# Fitting a minibinder to a cyanobacterial electron transfer flavoprotein

How can a helix grip a surface that mixes small residues, aromatic rings and both kinds of charge? This site on an electron transfer flavoprotein from Cyanophyceae, possibly one domain of it, posed that problem for a 66-residue minibinder. Every structure here was computed, and every verdict on binding came from prediction rather than measurement.

Target sequence: MKLRNFSLSLISLMAITTVATGAPYQSVNSQNAPAMKPEGSMMKPEGSMMKPQGTMAMRSGKFVKAEHPTQGSVMLVKEGGKSYLTFDKTFKTDAGPDLYVILYRTSQPPIGGIKEKDYVQVAKLQKVSGAQRYAIPQTVKPENFSSVAIWCRKFNATFGYASLGK

Starting binder: QDEEEEEDEQIARVYLEYLRKLEEKLAQADGEDRPELEKRLRRLRREFQEYMEMIRERRRRRRSRA

In silico complex, binder last:
Amino acid sequence: MKLRNFSLSLISLMAITTVATGAPYQSVNSQNAPAMKPEGSMMKPEGSMMKPQGTMAMRSGKFVKAEHPTQGSVMLVKEGGKSYLTFDKTFKTDAGPDLYVILYRTSQPPIGGIKEKDYVQVAKLQKVSGAQRYAIPQTVKPENFSSVAIWCRKFNATFGYASLGK
Amino acid sequence: QDEEEEEDEQIARVYLEYLRKLEEKLAQADGEDRPELEKRLRRLRREFQEYMEMIRERRRRRRSRA
């Protein structure tokens, strides 16, 4: 019942106090923002899938359906000493209540009944489609996880997942 | 607008899908598992009603602006 209050706490923590003084939210937005708009893709031939030099794709995978159609690709990238999950522009999943991006211990999460010891929550899913970027909390060691999942927390149901290669 | 309504409808369908799965699980449950499943199902049905009420209210507000 009080989970709505935690969402409000999250919002106030992220949106209000640190951003109100001016610069940091804009920086985060430019790192996460879909400001990588068609300019690059129109000017650059198909090679603009990879980020500019200085960003390394460490591991990647393709989303496959678990309980719901889920497609697209995810890359784990390092940039400036931080780790991110980046979904490509073909990402798509079904809309659902309470969807999260999680990292899961093994390469194939169960369809349902994920246990607390086997995952970490990265973020609420921002959009059900399109390119997206998620900062992995610095307390999380991505090398300990072998897949990314789109997970409905309310029903403990895996919509889809991507096994991270390499 | 129309995309938002499609998303709302899909979210509602997903709620119903999983509520039905829980109902089926409860129908097959024996003994020890039933009280916890019943409690969970009652809570999730209430949350679904609250979700649907929120959607109706949001649509009502949009109509009164149009």

The binder's first helix lay along the target's Asp94–Pro97 stretch and reached Glu67, His68 and Phe155, while its second helix met Lys154. Mutations below were all in the binder, and residues numbered above 66 belong to the target. Each trial was compared with the working design, the best so far.

## Trial 1

With arginine in place of Tyr15 and glutamine in place of Glu47, predicted affinity fell sharply. Tyr15 had rested against Pro97, Lys154 and Phe155, and Glu47 had formed a salt bridge with Lys154. No reliable pose emerged, perhaps because a positive charge arrived beside that lysine as its acidic partner disappeared.

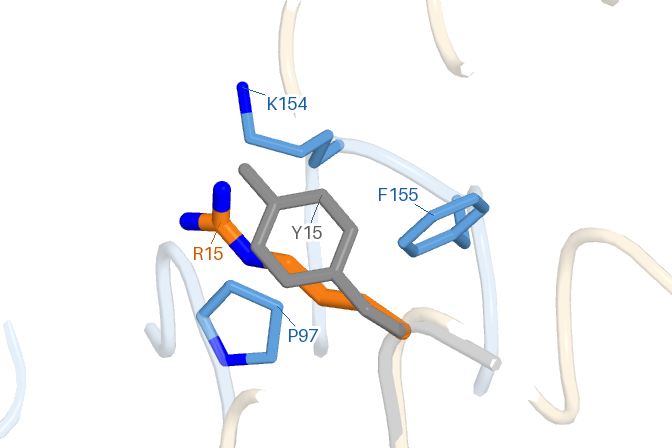
Arginine at 15 overlaid on the earlier pose by Pro97, Lys154 and Phe155, with old side chain gray, new orange and target blue. Throughout, dashed lines are the polar contacts of just the one model drawn; the text goes by what most predictions agree on, which may be fewer bonds.

## Trial 2

Isoleucine in place of Leu19, phenylalanine in place of Leu22 and asparagine in place of Glu47 underperformed badly in silico. The leucines had made little or no target contact. Neutral Asn47 only grazed Lys154, and the shifted binder lost its Leu44–Lys154 contact and Glu17–His68 hydrogen bond. The missing salt bridge was a plausible cause.

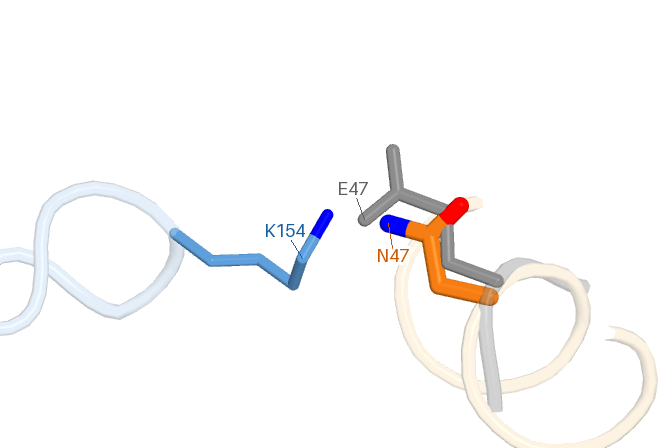
Asparagine at 47 near target Lys154.

## Trial 3

Glutamine in place of both Glu17 and Leu22, with proline in place of Glu47, sent computed binding far down. The complex could not be modelled with confidence. Proline cannot pair with Lys154 and tends to disrupt helices, though altering Glu17, which had bonded to His68, may also have mattered.

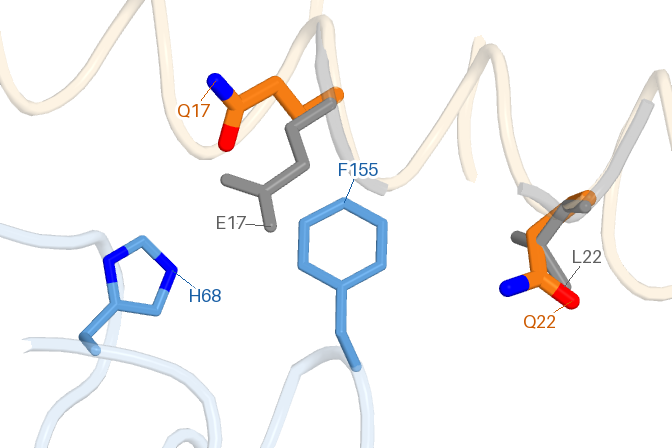
Glutamines at 17 and 22 overlaid near target His68 and Phe155.

## Trial 4

Methionine in place of Ile11, leucine in place of Val14 and arginine in place of Tyr18 lowered predicted affinity steeply. Ile11 and Val14 had covered Gly96 and Pro97, while Tyr18 had hydrogen-bonded to Glu67 and His68 and leaned on Phe155. With both patches altered and no dependable pose, the cause remained open.

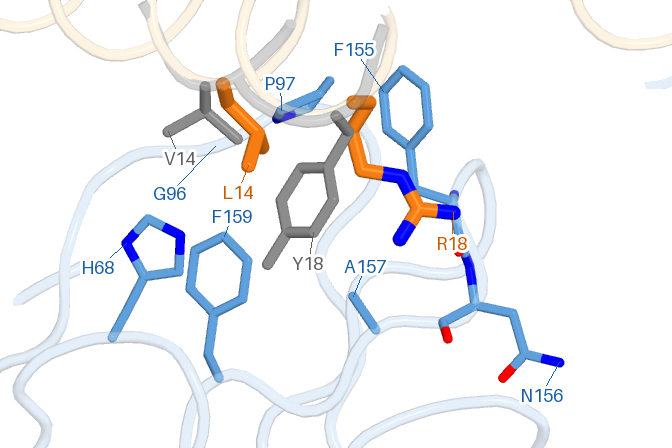
Leucine at 14 and arginine at 18 overlaid near target His68, Pro97 and Phe155.

## Trial 5

Given glutamate in place of Gln10, leucine in place of Ile11 and isoleucine in place of Val14, computed binding dropped heavily. Its placement became uncertain. Gln10 had touched Asp94, so an acid there might have been repelled, and the reshaped hydrophobic pair may have fitted poorly against Gly96 and Pro97.

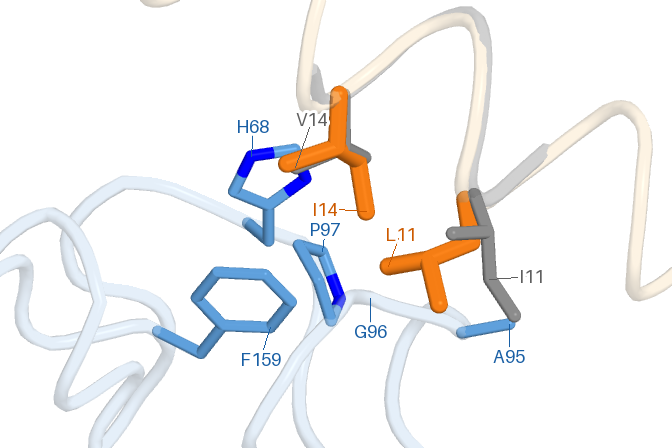
Leucine at 11 and isoleucine at 14 overlaid near target Ala95, Gly96 and Pro97.

## Trial 6

Tyrosine in place of Leu19, isoleucine in place of Leu22 and phenylalanine in place of Leu44 underperformed in silico. Neither Tyr19 nor Ile22 held a target contact. As the binder shifted, Val14 reached Phe155, but Phe44 touched only Phe155 where leucine had also met Lys154, possibly a poorer fit.

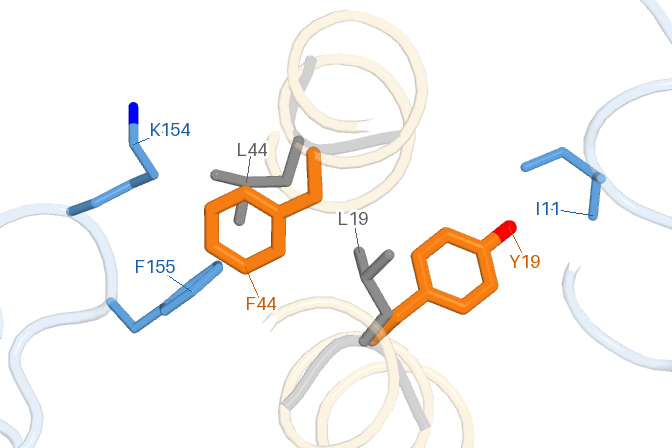
Phenylalanine at 44 and tyrosine at 19 with the target's Ile11, Lys154 and Phe155.

## Trial 7

With threonine in place of Ile11, phenylalanine in place of Tyr15 and aspartate in place of Glu47, predicted affinity rose. Thr11 still lay against Gly96 and Pro97 and added a hydrogen bond to the Gly96 backbone. Glycine leaves its backbone accessible, which may suit a small hydroxyl-bearing neighbour. Phe15 kept tyrosine's contacts, and Asp47 kept the salt bridge.

The pose adjusted: Leu19 settled onto Phe155, Val14 traded Phe159 for His68, and Glu17 lost both its His68 bond and its unfavourable proximity to Glu67. No mutation could be credited alone, and all three entered the working design.

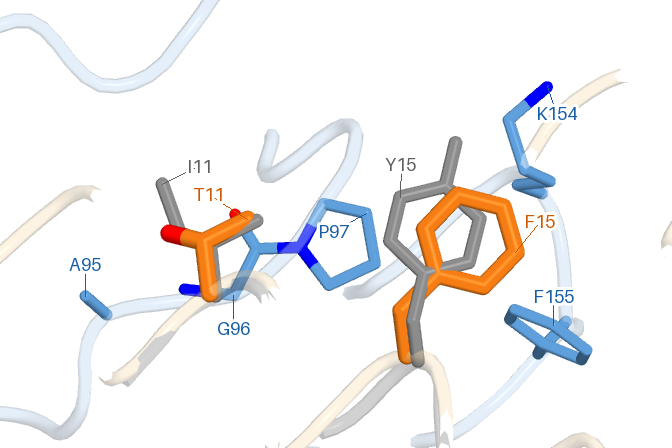
Threonine at 11 and phenylalanine at 15 near target Gly96, Pro97, Lys154 and Phe155.

## Trial 8

Aspartate in place of both Gln10 and Leu19 drove computed binding far down. Gln10 had hydrogen-bonded to Asp94 and the Ala95 backbone, whereas Asp10 merely touched Ala95. Asp19 left Phe155, and Tyr18 lost its His68 bond. Acids probably suited neither the acidic nor the aromatic neighbour.

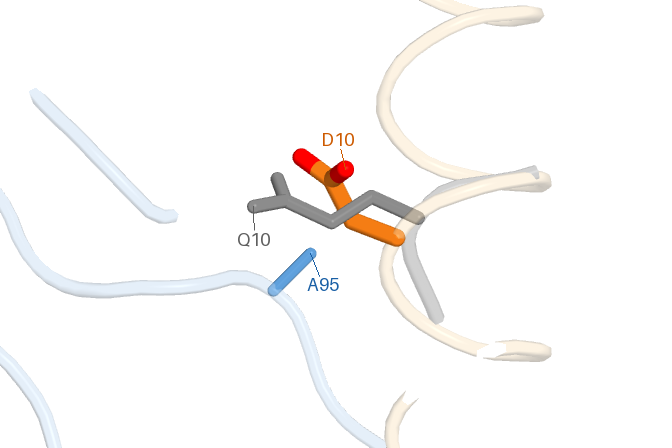
Aspartate at 10 beside target Ala95.

## Trial 9

Isoleucine in place of Phe15 and valine in place of Leu19 caused a large fall in predicted affinity. Ile15 retained Pro97 and Phe155 but missed Lys154, Val19 lost Phe155, and Val14 slid off Gly96 and Pro97. The smaller, branched side chains may have lacked the necessary reach.

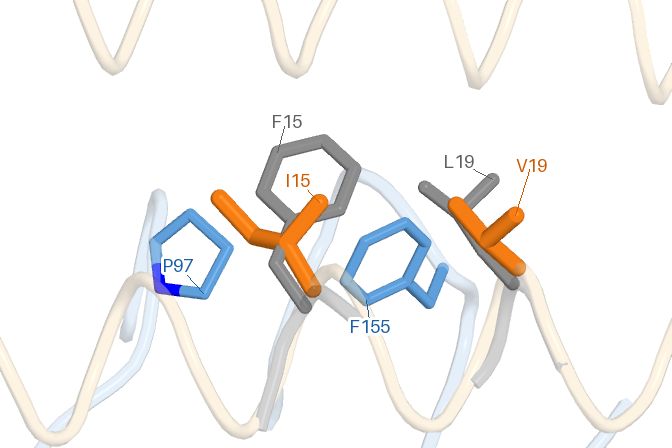
Isoleucine at 15 and valine at 19 near target Pro97 and Phe155.

## Trial 10

Aspartate in place of Glu7, histidine in place of Tyr18 and lysine in place of Arg43 left computed binding about level. Asp7 only brushed Val128, and position 43 stayed off the target. His18 preserved the His68 bond and Phe155 contact but gave up Glu67, Ala157 and Phe159. Val14 moved from Gly96 and Pro97 to Phe155, which Leu19 released. The contacts did not explain why these losses cost so little, and the mutations were not kept.

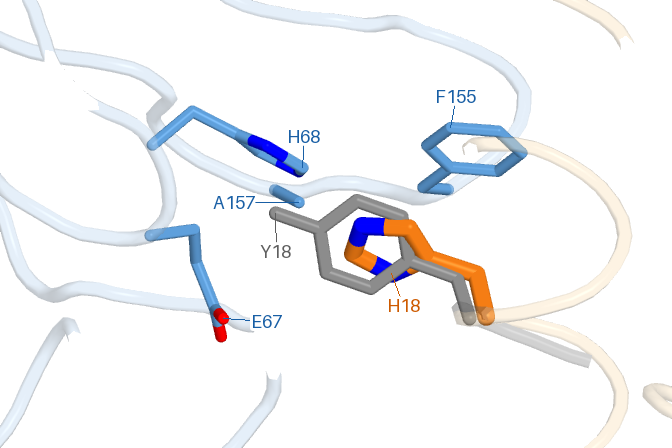
Histidine at 18 near target Glu67, His68, Phe155 and Ala157.

## Trial 11

Lysine in place of Glu17, aspartate in place of Tyr18 and alanine in place of Lys21 underperformed severely in silico. No convincing pose remained. The mutations removed Tyr18's ring and Lys21's salt bridge to Glu67, and Asp18 could have repelled that glutamate.

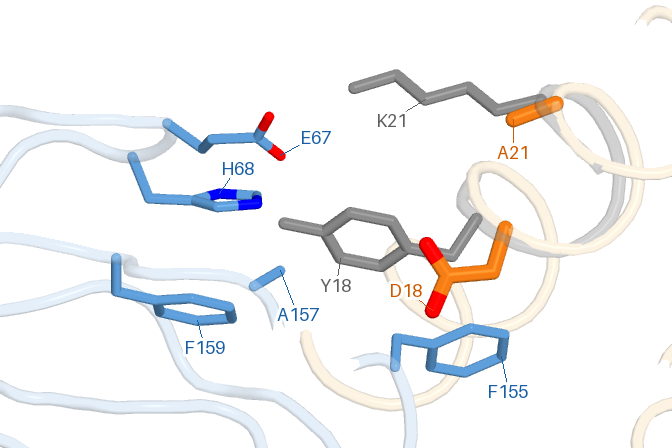
Aspartate at 18 and alanine at 21 overlaid near target Glu67, His68 and Phe155.

## Trial 12

Predicted affinity plunged with leucine in place of Thr11, tryptophan in place of Arg13 and methionine in place of Leu19. Arg13 had held no target contact, while Leu19 had met Phe155. Leucine could not supply threonine's bond to Gly96, but without a trustworthy pose that explanation was tentative.

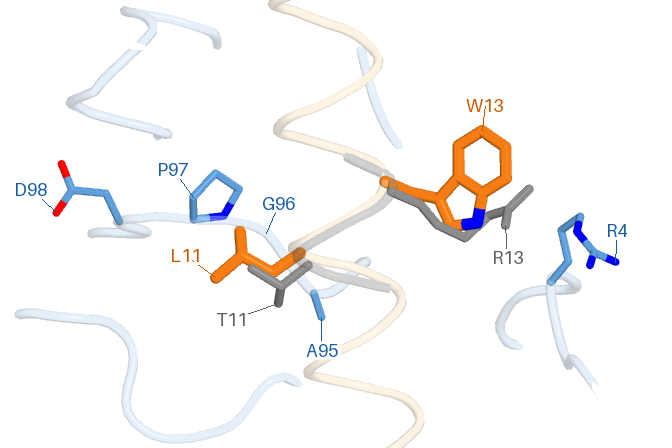
Leucine at 11 and tryptophan at 13 overlaid near target Gly96, Pro97 and Asp98.

## Trial 13

Aspartate in place of Phe15 and glutamine in place of Glu17 brought computed binding down steeply. The binder found no settled position. Since Glu17 had only skimmed His68, the likelier cause was exchanging the ring against Pro97 and Phe155 for a small, charged group.

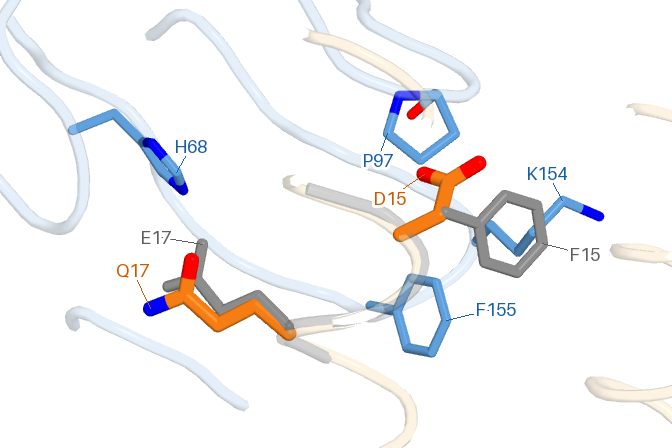
Aspartate at 15 and glutamine at 17 overlaid near target His68, Pro97 and Phe155.

## Trial 14

A variant with methionine in place of Glu17, arginine in place of Tyr18 and serine in place of Lys21 greatly underperformed in silico. Its pose was unresolved. Arginine could in principle pair with Glu67, but apparently did not compensate for losing the ring and Lys21's salt bridge.

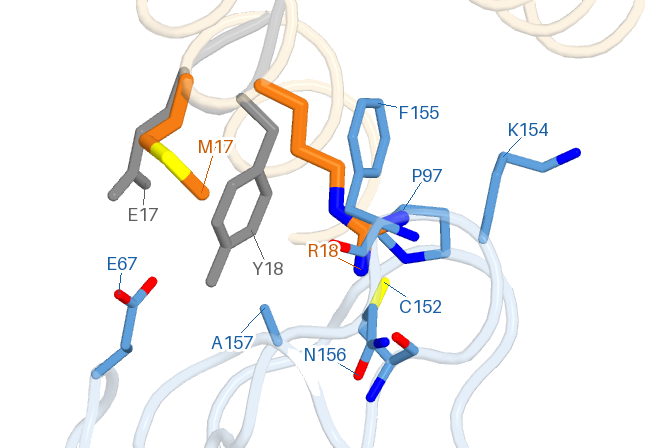
Methionine at 17 and arginine at 18 overlaid near target Glu67, Phe155 and Ala157.

## Trial 15

Arginine in place of Pro35 and aspartate in place of Glu53 raised predicted affinity. Neither second-helix position held a target contact before or after, so contacts offered no explanation. Removing a proline might have steadied that helix. Both mutations joined the working design.

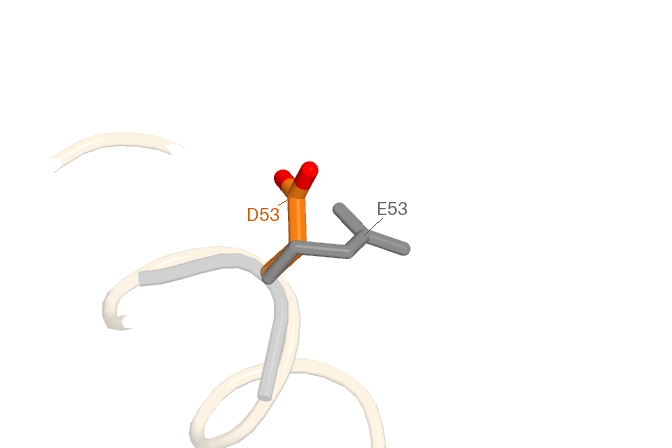
Aspartate at 53, with no target residue close enough to draw.

## Trial 16

With methionine in place of Tyr18, asparagine in place of Lys21 and glutamate in place of Asp47, computed binding fell a long way. No pose was credible. Lys21 had by then only grazed Glu67, and glutamate at 47 had previously paired with Lys154, so suspicion fell on losing Tyr18's ring and hydrogen bonds.

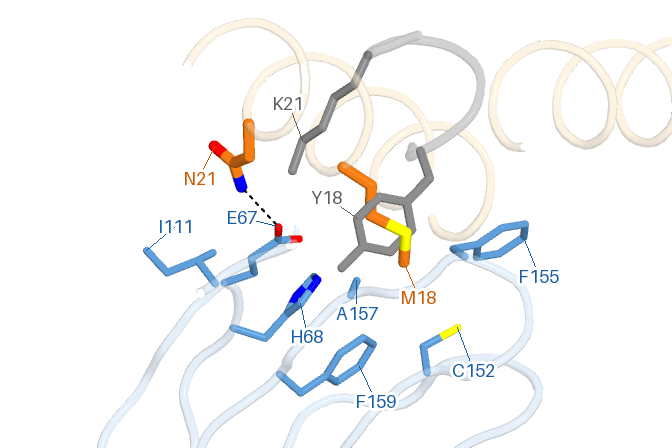
Methionine at 18 and asparagine at 21 overlaid near target Glu67, His68 and Phe155.

## What the target wants

The best design came from trial 15. It carried Thr11, Phe15, Arg35, Asp47 and Asp53, outperformed the start in silico and had a confidently predicted interface.

Final binder: QDEEEEEDEQTARVFLEYLRKLEEKLAQADGEDRRELEKRLRRLRRDFQEYMDMIRERRRRRRSRA

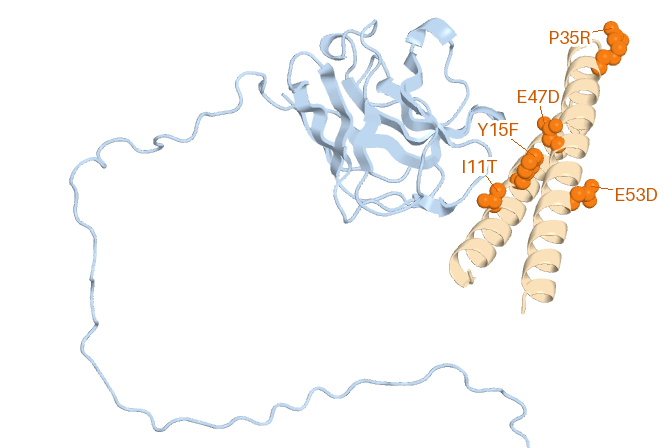
The final complex, with target pale blue, binder pale orange and side chains changed from the start as orange spheres.

Because mutations came in groups, these preferences are inferences. Along the target's Asp94–Pro97 stretch, the predictions favored neutral, hydrogen-bonding Gln10, small polar Thr11 and compact Val14. Around Phe155 they favored an aromatic ring at 15 and a hydrogen-bonding ring at 18, tyrosine or possibly histidine, supported by leucines at 19, 22 and 44. Opposite Lys154 they favored an acid at 47.

The changes to avoid, by the same predictions, were acids at 10, leucine or methionine at 11, non-aromatic side chains at 15 or 18, and loss of the negative charge at 47.